Target, a VRR-NUC domain-containing protein from Bacillota: MLEKDIEQKLKVSLERMGCLVMKFVSPGNSGVPDRLVFIPGGRLLLVELKRPGKKLRPLQKVWKRKFEALGFMHFVVDCDEDILALTRVVQKIRGDNA

Starting binder: MSKKEKKEMIEAYKVYLEILYGMLRFLKKVKKQTSSKKDLKNINKNLKKVRKAIKEAKEELKEVKSQ

Co-folded model of the target and the binder:
């Protein structure tokens, strides 16, 4: 129930800001982004909805660094405060007008 | 590296490639739907980055498998 509520709140919040959200089925490990977010203005974000009970594997750090080197931000969302923080980042990105 | 570490690295690269292909597909879909010049410029920039990353990841995965 609570995890479903966070998932729905995240989706609704991003869509109200004009974002497009695509969910992926990840391989069941924590530390893997499971959503792509397209922000008006053409930026793409990677988002991970945190799931309890799975341990991070050391090798996940390899491709996290690769995404960061490409300039793709990766956000982890666990609670309402994380959604609020993400929406503030999205607002700043949208607000980058010439 | 150990056989277990090699297997885990191969799987990590497969996950990475799966995400990259998803990003490619998503960007292509959004590109077809948008008329914004700003969006198109950034979409094309991101497509170039993702295509390069896919090529590099495939080469790196091949190297890992050959070890």
């Amino acid at each position: 129930m609570l995890e479903k509520d966070i998932e729905q709140k995240l989706k609704v919040s991003l869509e109200r800001m004009g974002c497009l959200v695509m969910k992926f089925v990840s391989p069941g490990n924590s530390g893997v982004p499971d959503r792509l977010v397209f922000i008006p203005g053409g930026r793409l974000l990677l988002v991970e909805l945190k799931r309890p009970g799975k341990k991070l594997r050391p090798l996940q750090k390899v491709w996290k660094r690769k995404f960061e080197a490409l300039g793709f931000m990766h956000f982890v969302v666990d609670c309402d405060e994380d959604i609020l923080a993400l929406t503030r980042v999205v607002q700043k990105i949208r607000g980058d007008n010439a | 590296m150990s056989k277990k570490e090699k297997k885990e690295m191969i799987e990590a690269y497969k996950v990475y490639l799966e995400i990259l292909y998803g990003m490619l597909r998503f960007l292509k879909k959004v590109k077809k739907q948008t008329s914004s010049k700003k969006d198109l410029k950034n979409i094309n920039k991101n497509l170039k980055k993702v295509r390069k990353a896919i090529k590099e990841a495939k080469e790196e995965l091949k190297e890992v498998k050959s070890q």

The site was a largely hydrophobic surface formed by the target's strands, nearby loops and the helix running through Trp63, Phe67 and Leu70. The binder's first helix lay across it, while the second ran past target Gly41, Gly42 and Phe72. All structures and the effects of all substitutions were computed, not measured.

Alanine in place of binder Glu18 was predicted to improve binding. The glutamate had made no steady contact, and the alanine only grazed target Pro27, so the benefit may have come from removing an unpartnered charge or favoring the helix. The substitution was kept.

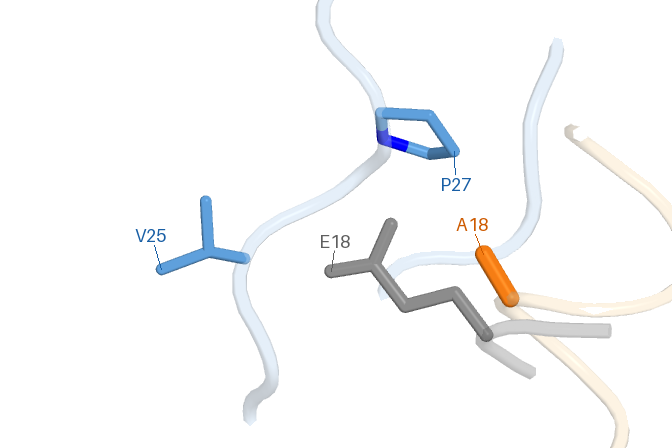
Alanine in place of binder Glu18 near target Val25 and Pro27, with the old side chain gray, the new one orange and target residues blue. Each close-up shows one of several predicted models, with close polar atoms joined by dashes; the text follows the consensus of the predictions, so the two can differ.

With glycine in place of Val15 and leucine in place of Ile19, predicted affinity was higher again. The valine had rested against target Pro27, Val32 and Trp63, whereas glycine only skimmed the loop. Leucine retained target Phe24 and Phe67, trading Pro33 and Trp63 for Val32, and binder Tyr13 and Tyr16 gained Trp63 and Val32, respectively. The helix may have settled differently, though neither substitution could be credited alone. Both were carried forward.

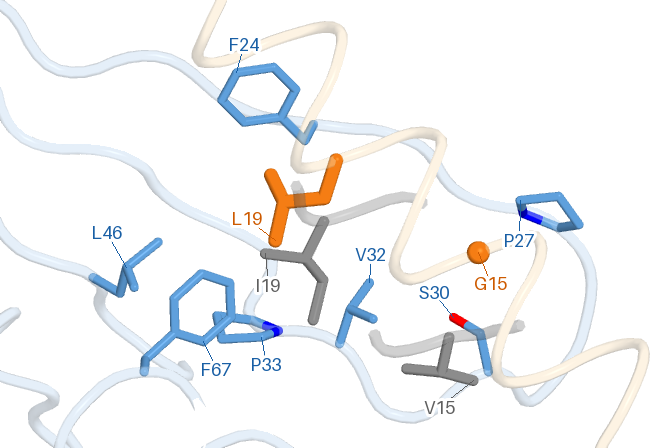
Glycine in place of Val15 and leucine in place of Ile19, with target Phe24, Pro27, Val32 and Phe67.

Asparagine in place of Asp39, together with leucine in place of Glu60, was predicted to impair binding severely. The aspartate had lain against target Gly41, and the glutamate had formed a salt bridge with target Lys66. The variant could not be placed reliably on the target, leaving the cause unclear, and it was dropped.

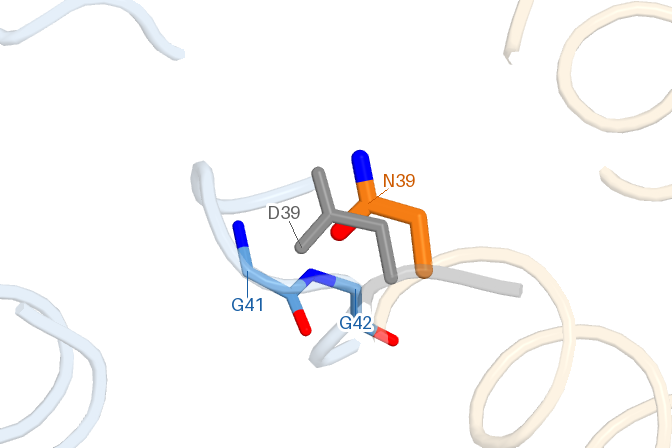
Asparagine in place of Asp39, beside target Gly41 and Gly42.

Methionine in place of Gly22 and histidine in place of Asp39 were expected to enhance affinity. Where glycine had offered no steady contact, the flexible, nonpolar methionine reached the target's own Met22 and Phe24, and binder Ala18 also met Phe24. Histidine simply retained the contact with target Gly41. Better coverage of the hydrophobic strand was the likelier explanation, though it was not tested separately. This became the best design so far.

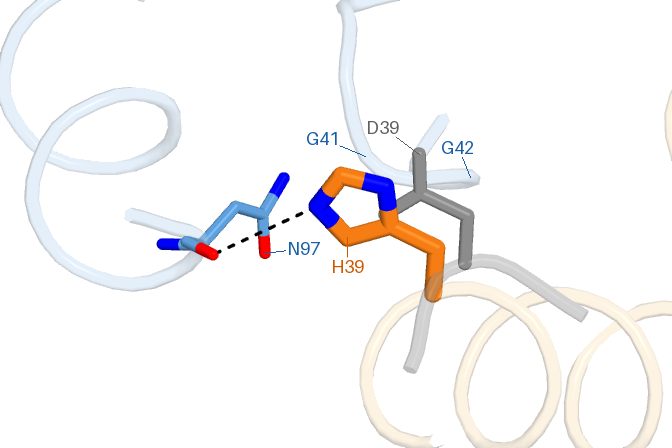
Histidine in place of Asp39, with target Gly41, Gly42 and Asn97.

Predicted affinity was far lower with phenylalanine in place of Tyr13 and glutamate in place of Leu19. The tyrosine had leaned on target Trp63, and the leucine had sat among target Phe24, Val32 and Phe67. No dependable complex emerged. Burying a carboxylate among those nonpolar groups probably cost more than losing a hydroxyl, and both substitutions were discarded.

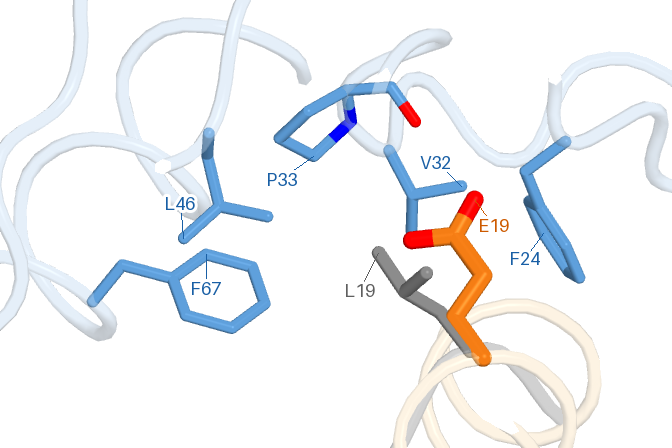
Glutamate in place of Leu19, laid onto the earlier design's pose among target Phe24, Val32, Pro33, Leu46 and Phe67.

Glutamate in place of Lys45 and glycine in place of Ala53 were predicted to stabilize the complex. The lysine had lacked a steady partner, while the glutamate brushed the oppositely charged target Arg43. Glycine touched target Leu70 more lightly than alanine had. Meanwhile, binder Met23 gained target Leu44 and Leu46, and binder Phe26 gained Leu44, suggesting closer seating against the strands. The pair was carried forward.

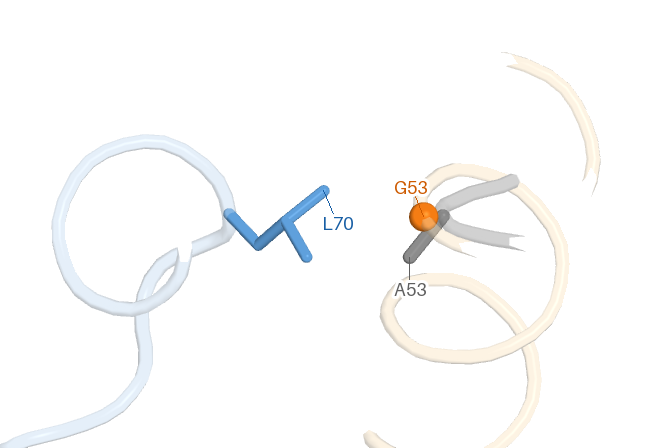
Glycine in place of Ala53, next to target Leu70.

Threonine in place of Leu27 and aspartate in place of Glu60 left predicted affinity about the same. The smaller, more polar threonine only grazed target Phe38 and Leu44, where leucine had rested on Leu44, and binder Phe26 lost target Leu20 and Leu44. Aspartate preserved the salt bridge with target Lys66. The best design so far stood.

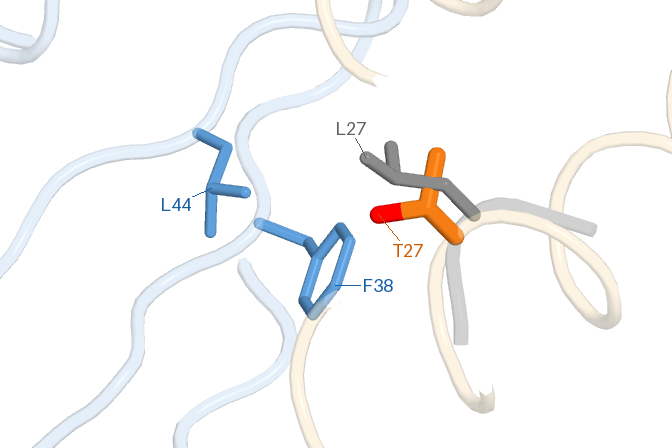
Threonine in place of Leu27, with target Phe38 and Leu44.

Isoleucine in place of both Glu45 and Glu56 was expected to make little difference to affinity. The glutamates had only brushed target Arg43 and Leu70, respectively, and neither isoleucine found a steady partner. These positions seemed too peripheral to reward hydrophobic side chains, and neither change was kept.

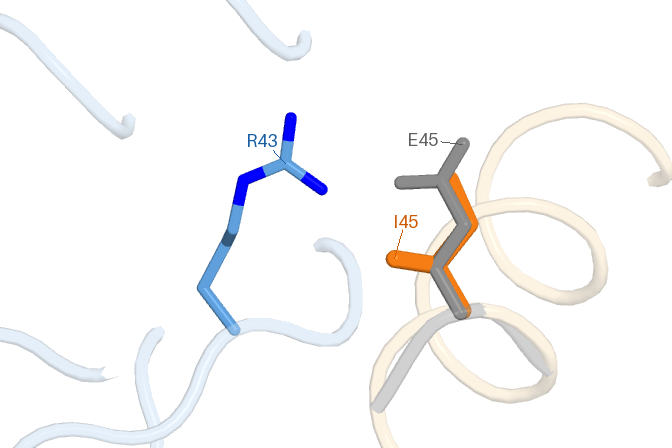
Isoleucine in place of Glu45, near target Arg43.

Tryptophan in place of Tyr16, combined with tyrosine in place of Val50, was predicted to destabilize the complex greatly. Tyr16 had fitted among target Val32, Trp63, Lys66 and Phe67, and Val50 against target Phe72. The variant had no trustworthy binding mode. Either larger side chain could have crowded an already filled space, and the design was set aside.

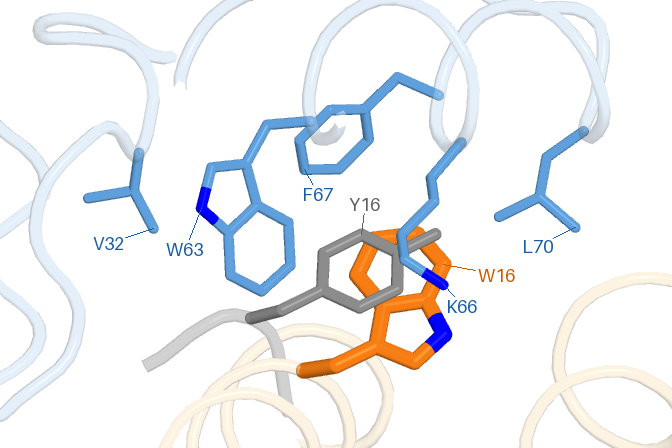
Tryptophan in place of Tyr16, with target Val32, Trp63, Lys66, Phe67 and Leu70.

Tyrosine in place of both Ala12 and His39 was expected to reduce affinity, and was not retained. Tyr12 added target Asn29 and Ser30 to the alanine's contact with Leu59. Tyr39 kept target Gly41, hydrogen-bonded to its backbone and reached Pro40. Binder Met23, however, lost target Leu44, so the added bulk at the edges may have disturbed the center.

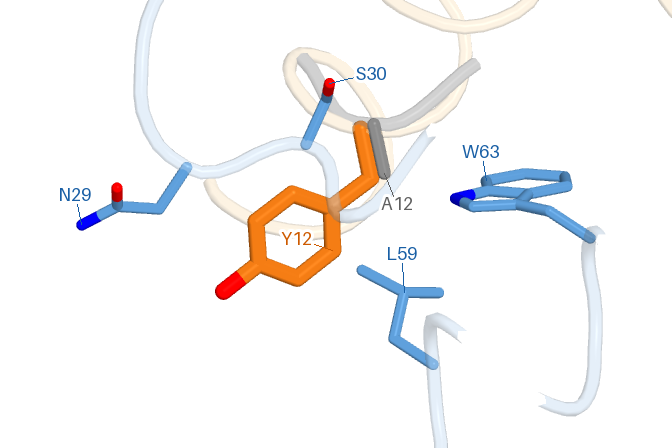
Tyrosine in place of Ala12, with target Asn29, Ser30, Leu59 and Trp63.

With leucine in place of Ala12 and histidine in place of Glu45, predicted affinity was lower than for the best design so far. Leucine retained target Leu59 and reached Ser30. Histidine lost the glutamate's light contact with target Arg43, and binder Asn42 lost its hydrogen bond to that arginine. Both designs that enlarged position 12 had now lost ground, suggesting a preference for a small residue, though each carried a second substitution.

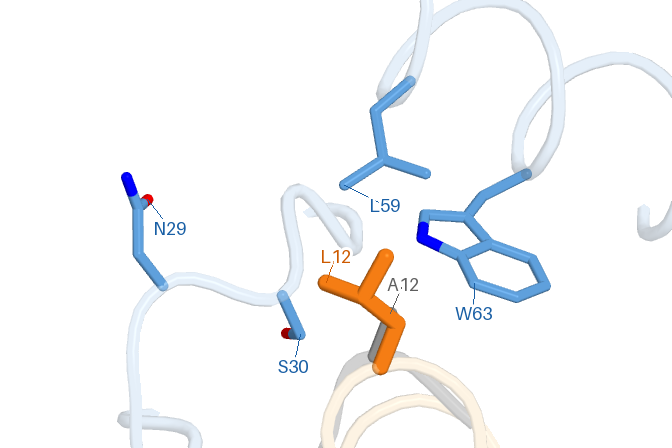
Leucine in place of Ala12, with target Asn29, Ser30, Leu59 and Trp63.

Phenylalanine in place of Gly53, on its own, was predicted to impair binding drastically. Glycine had sat just within reach of target Leu70, and the variant yielded no credible arrangement. There was probably no room for a ring against the target's helix, so glycine stayed.

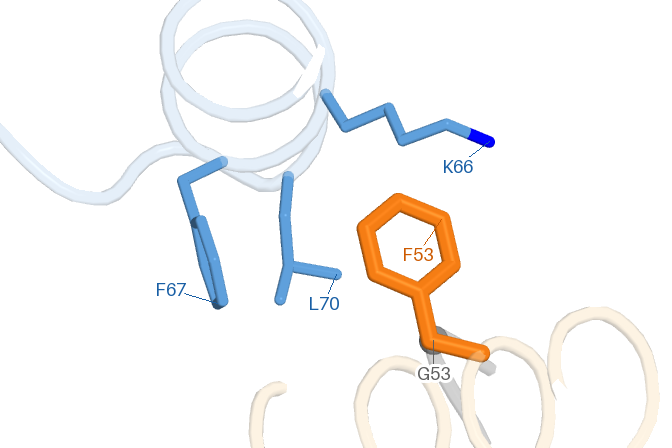
Phenylalanine in place of Gly53, facing target Lys66, Phe67 and Leu70.

Serine in place of both Lys38 and Lys49 had no clear effect on predicted binding. Ser38 gave up hydrogen bonds to the backbone of target Asp96 and Ala98 and only skimmed Gly41. Ser49 stayed against target Leu70 and Phe72, its backbone hydrogen-bond partner shifting from Gly71 to Leu70. Binder Leu19 and Met22 gained target Leu36, perhaps offsetting the losses. Neither serine was adopted.

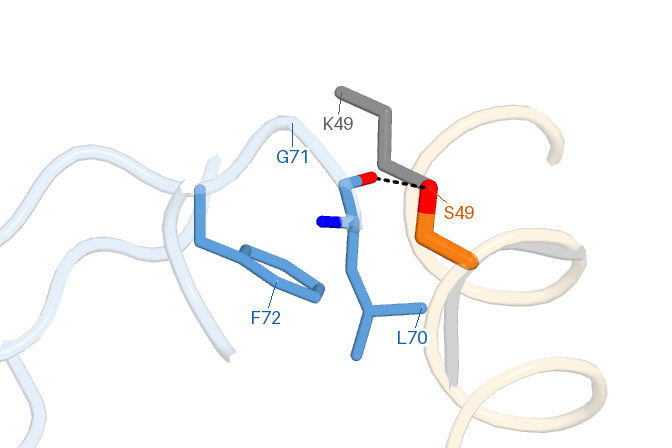
Serine in place of Lys49, with target Leu70, Gly71 and Phe72.

Leucine in place of Lys38 and serine in place of Glu56 were expected to leave affinity essentially unchanged, and were not kept. Leucine still lay against target Asn97 but could not make the lysine's hydrogen bonds, while serine lost the faint contact with target Leu70. Neither lost interaction appeared to matter much.

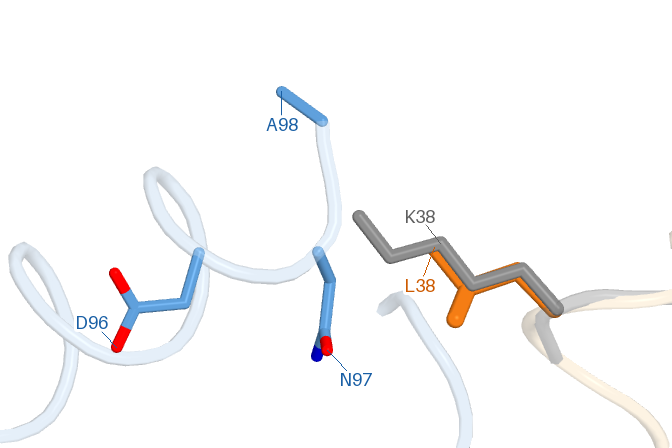
Leucine in place of Lys38, with target Asp96, Asn97 and Ala98.

For histidine in place of Lys38 with aspartate in place of Glu60, predicted affinity hardly moved. Histidine made no steady contact, and aspartate again paired with target Lys66. The lysine's hold on the end of the target chain looked dispensable, and the best design so far was unchanged.

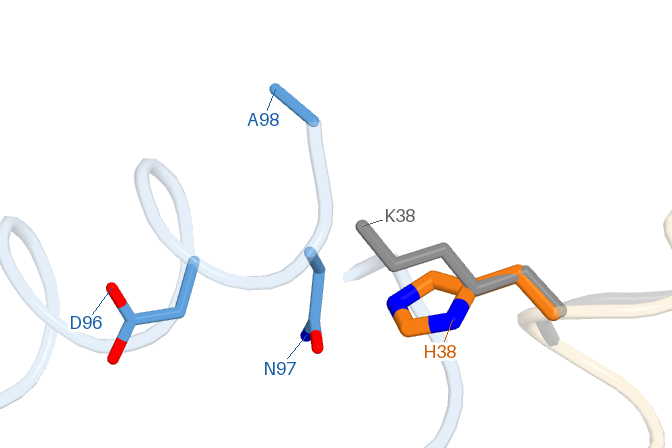
Histidine in place of Lys38, near target Asp96, Asn97 and Ala98.

Glycine in place of Glu45 and isoleucine in place of Glu60 were predicted neither to stabilize nor to destabilize the complex appreciably, and were not adopted. Glycine lost touch with target Arg43, isoleucine merely grazed target Lys66, and binder Tyr16 lost target Val32. The salt bridge thus seemed unnecessary here, making its loss a poor explanation for the earlier result with Asn39 and Leu60.

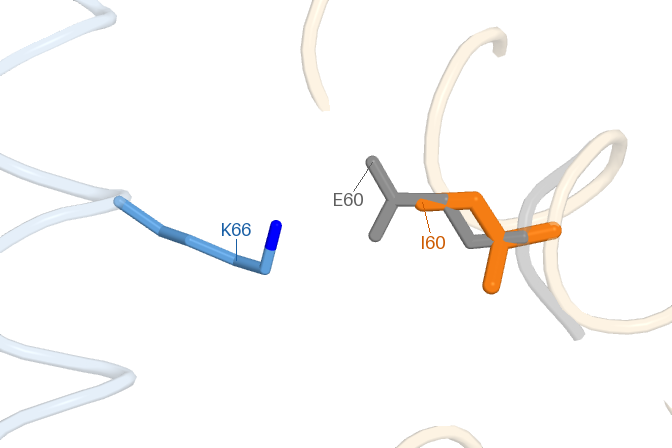
Isoleucine in place of Glu60, beside target Lys66.

Isoleucine in place of Phe26 and arginine in place of Lys38 gave a similar predicted affinity, and neither was kept. The phenylalanine had spanned target Leu20, Met22, Phe38 and Leu44, of which isoleucine retained only Met22. Arginine hydrogen-bonded to the backbone of target Asn97 and Ala98, rather than Asp96 and Ala98. The contacts did not explain why losing so much packing cost so little.

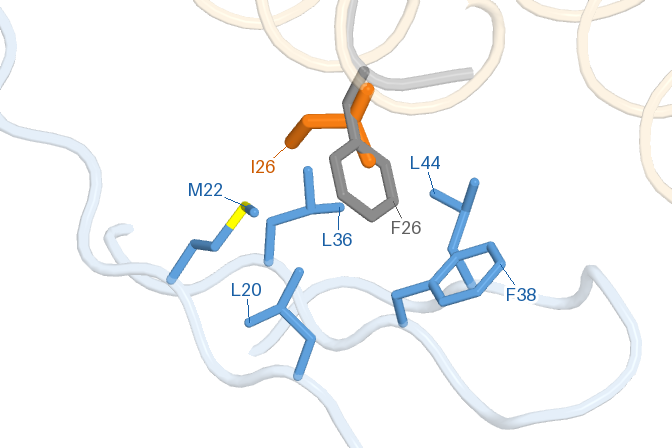
Isoleucine in place of Phe26, with target Leu20, Met22, Leu36, Phe38 and Leu44.

The best design overall carried Gly15, Ala18, Leu19, Met22, His39, Glu45 and Gly53. Its predicted affinity was far higher than the starting binder's, and its interface was modelled with confidence.

Final binder: MSKKEKKEMIEAYKGYLALLYMMLRFLKKVKKQTSSKKHLKNINENLKKVRKGIKEAKEELKEVKSQ

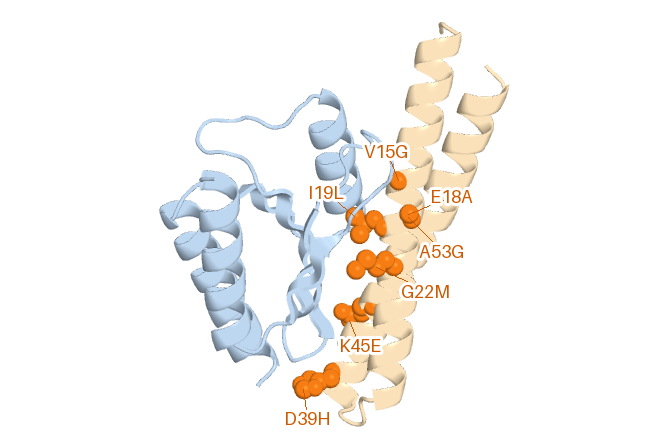
The whole final complex, with the target pale blue, the binder pale orange and side chains that differ from the start as orange spheres.

The predictions favored a hydrophobic face on the binder's first helix: Tyr13 against target Trp63, Tyr16 against Trp63 and Phe67, Leu19 among Phe24, Val32 and Phe67, Met22 over the target's Met22 and Phe24, and Met23 against Leu36, Leu44, Leu46 and Phe72. Binder Phe26 and Leu27 extended this face, although designs with smaller residues there fared about as well. On the second helix, Val50 covered target Phe72, while the polar Asn42 and Asn46 hydrogen-bonded to the backbone of target Gly41 and Gly42.

Small residues were favored at binder positions 12, 15, 18 and 53, while positions 38, 45, 49, 56 and 60 each accepted some changes of size or charge. The clearest thing to avoid was a bulky ring at 53. Designs with a charge at 19, larger residues at 12, larger rings at 16 and 50, or Asn39 with Leu60 were also disfavored, although that evidence came from paired substitutions. Overall, the predictions favored filling the central hydrophobic surface while leaving room for both helices to sit close.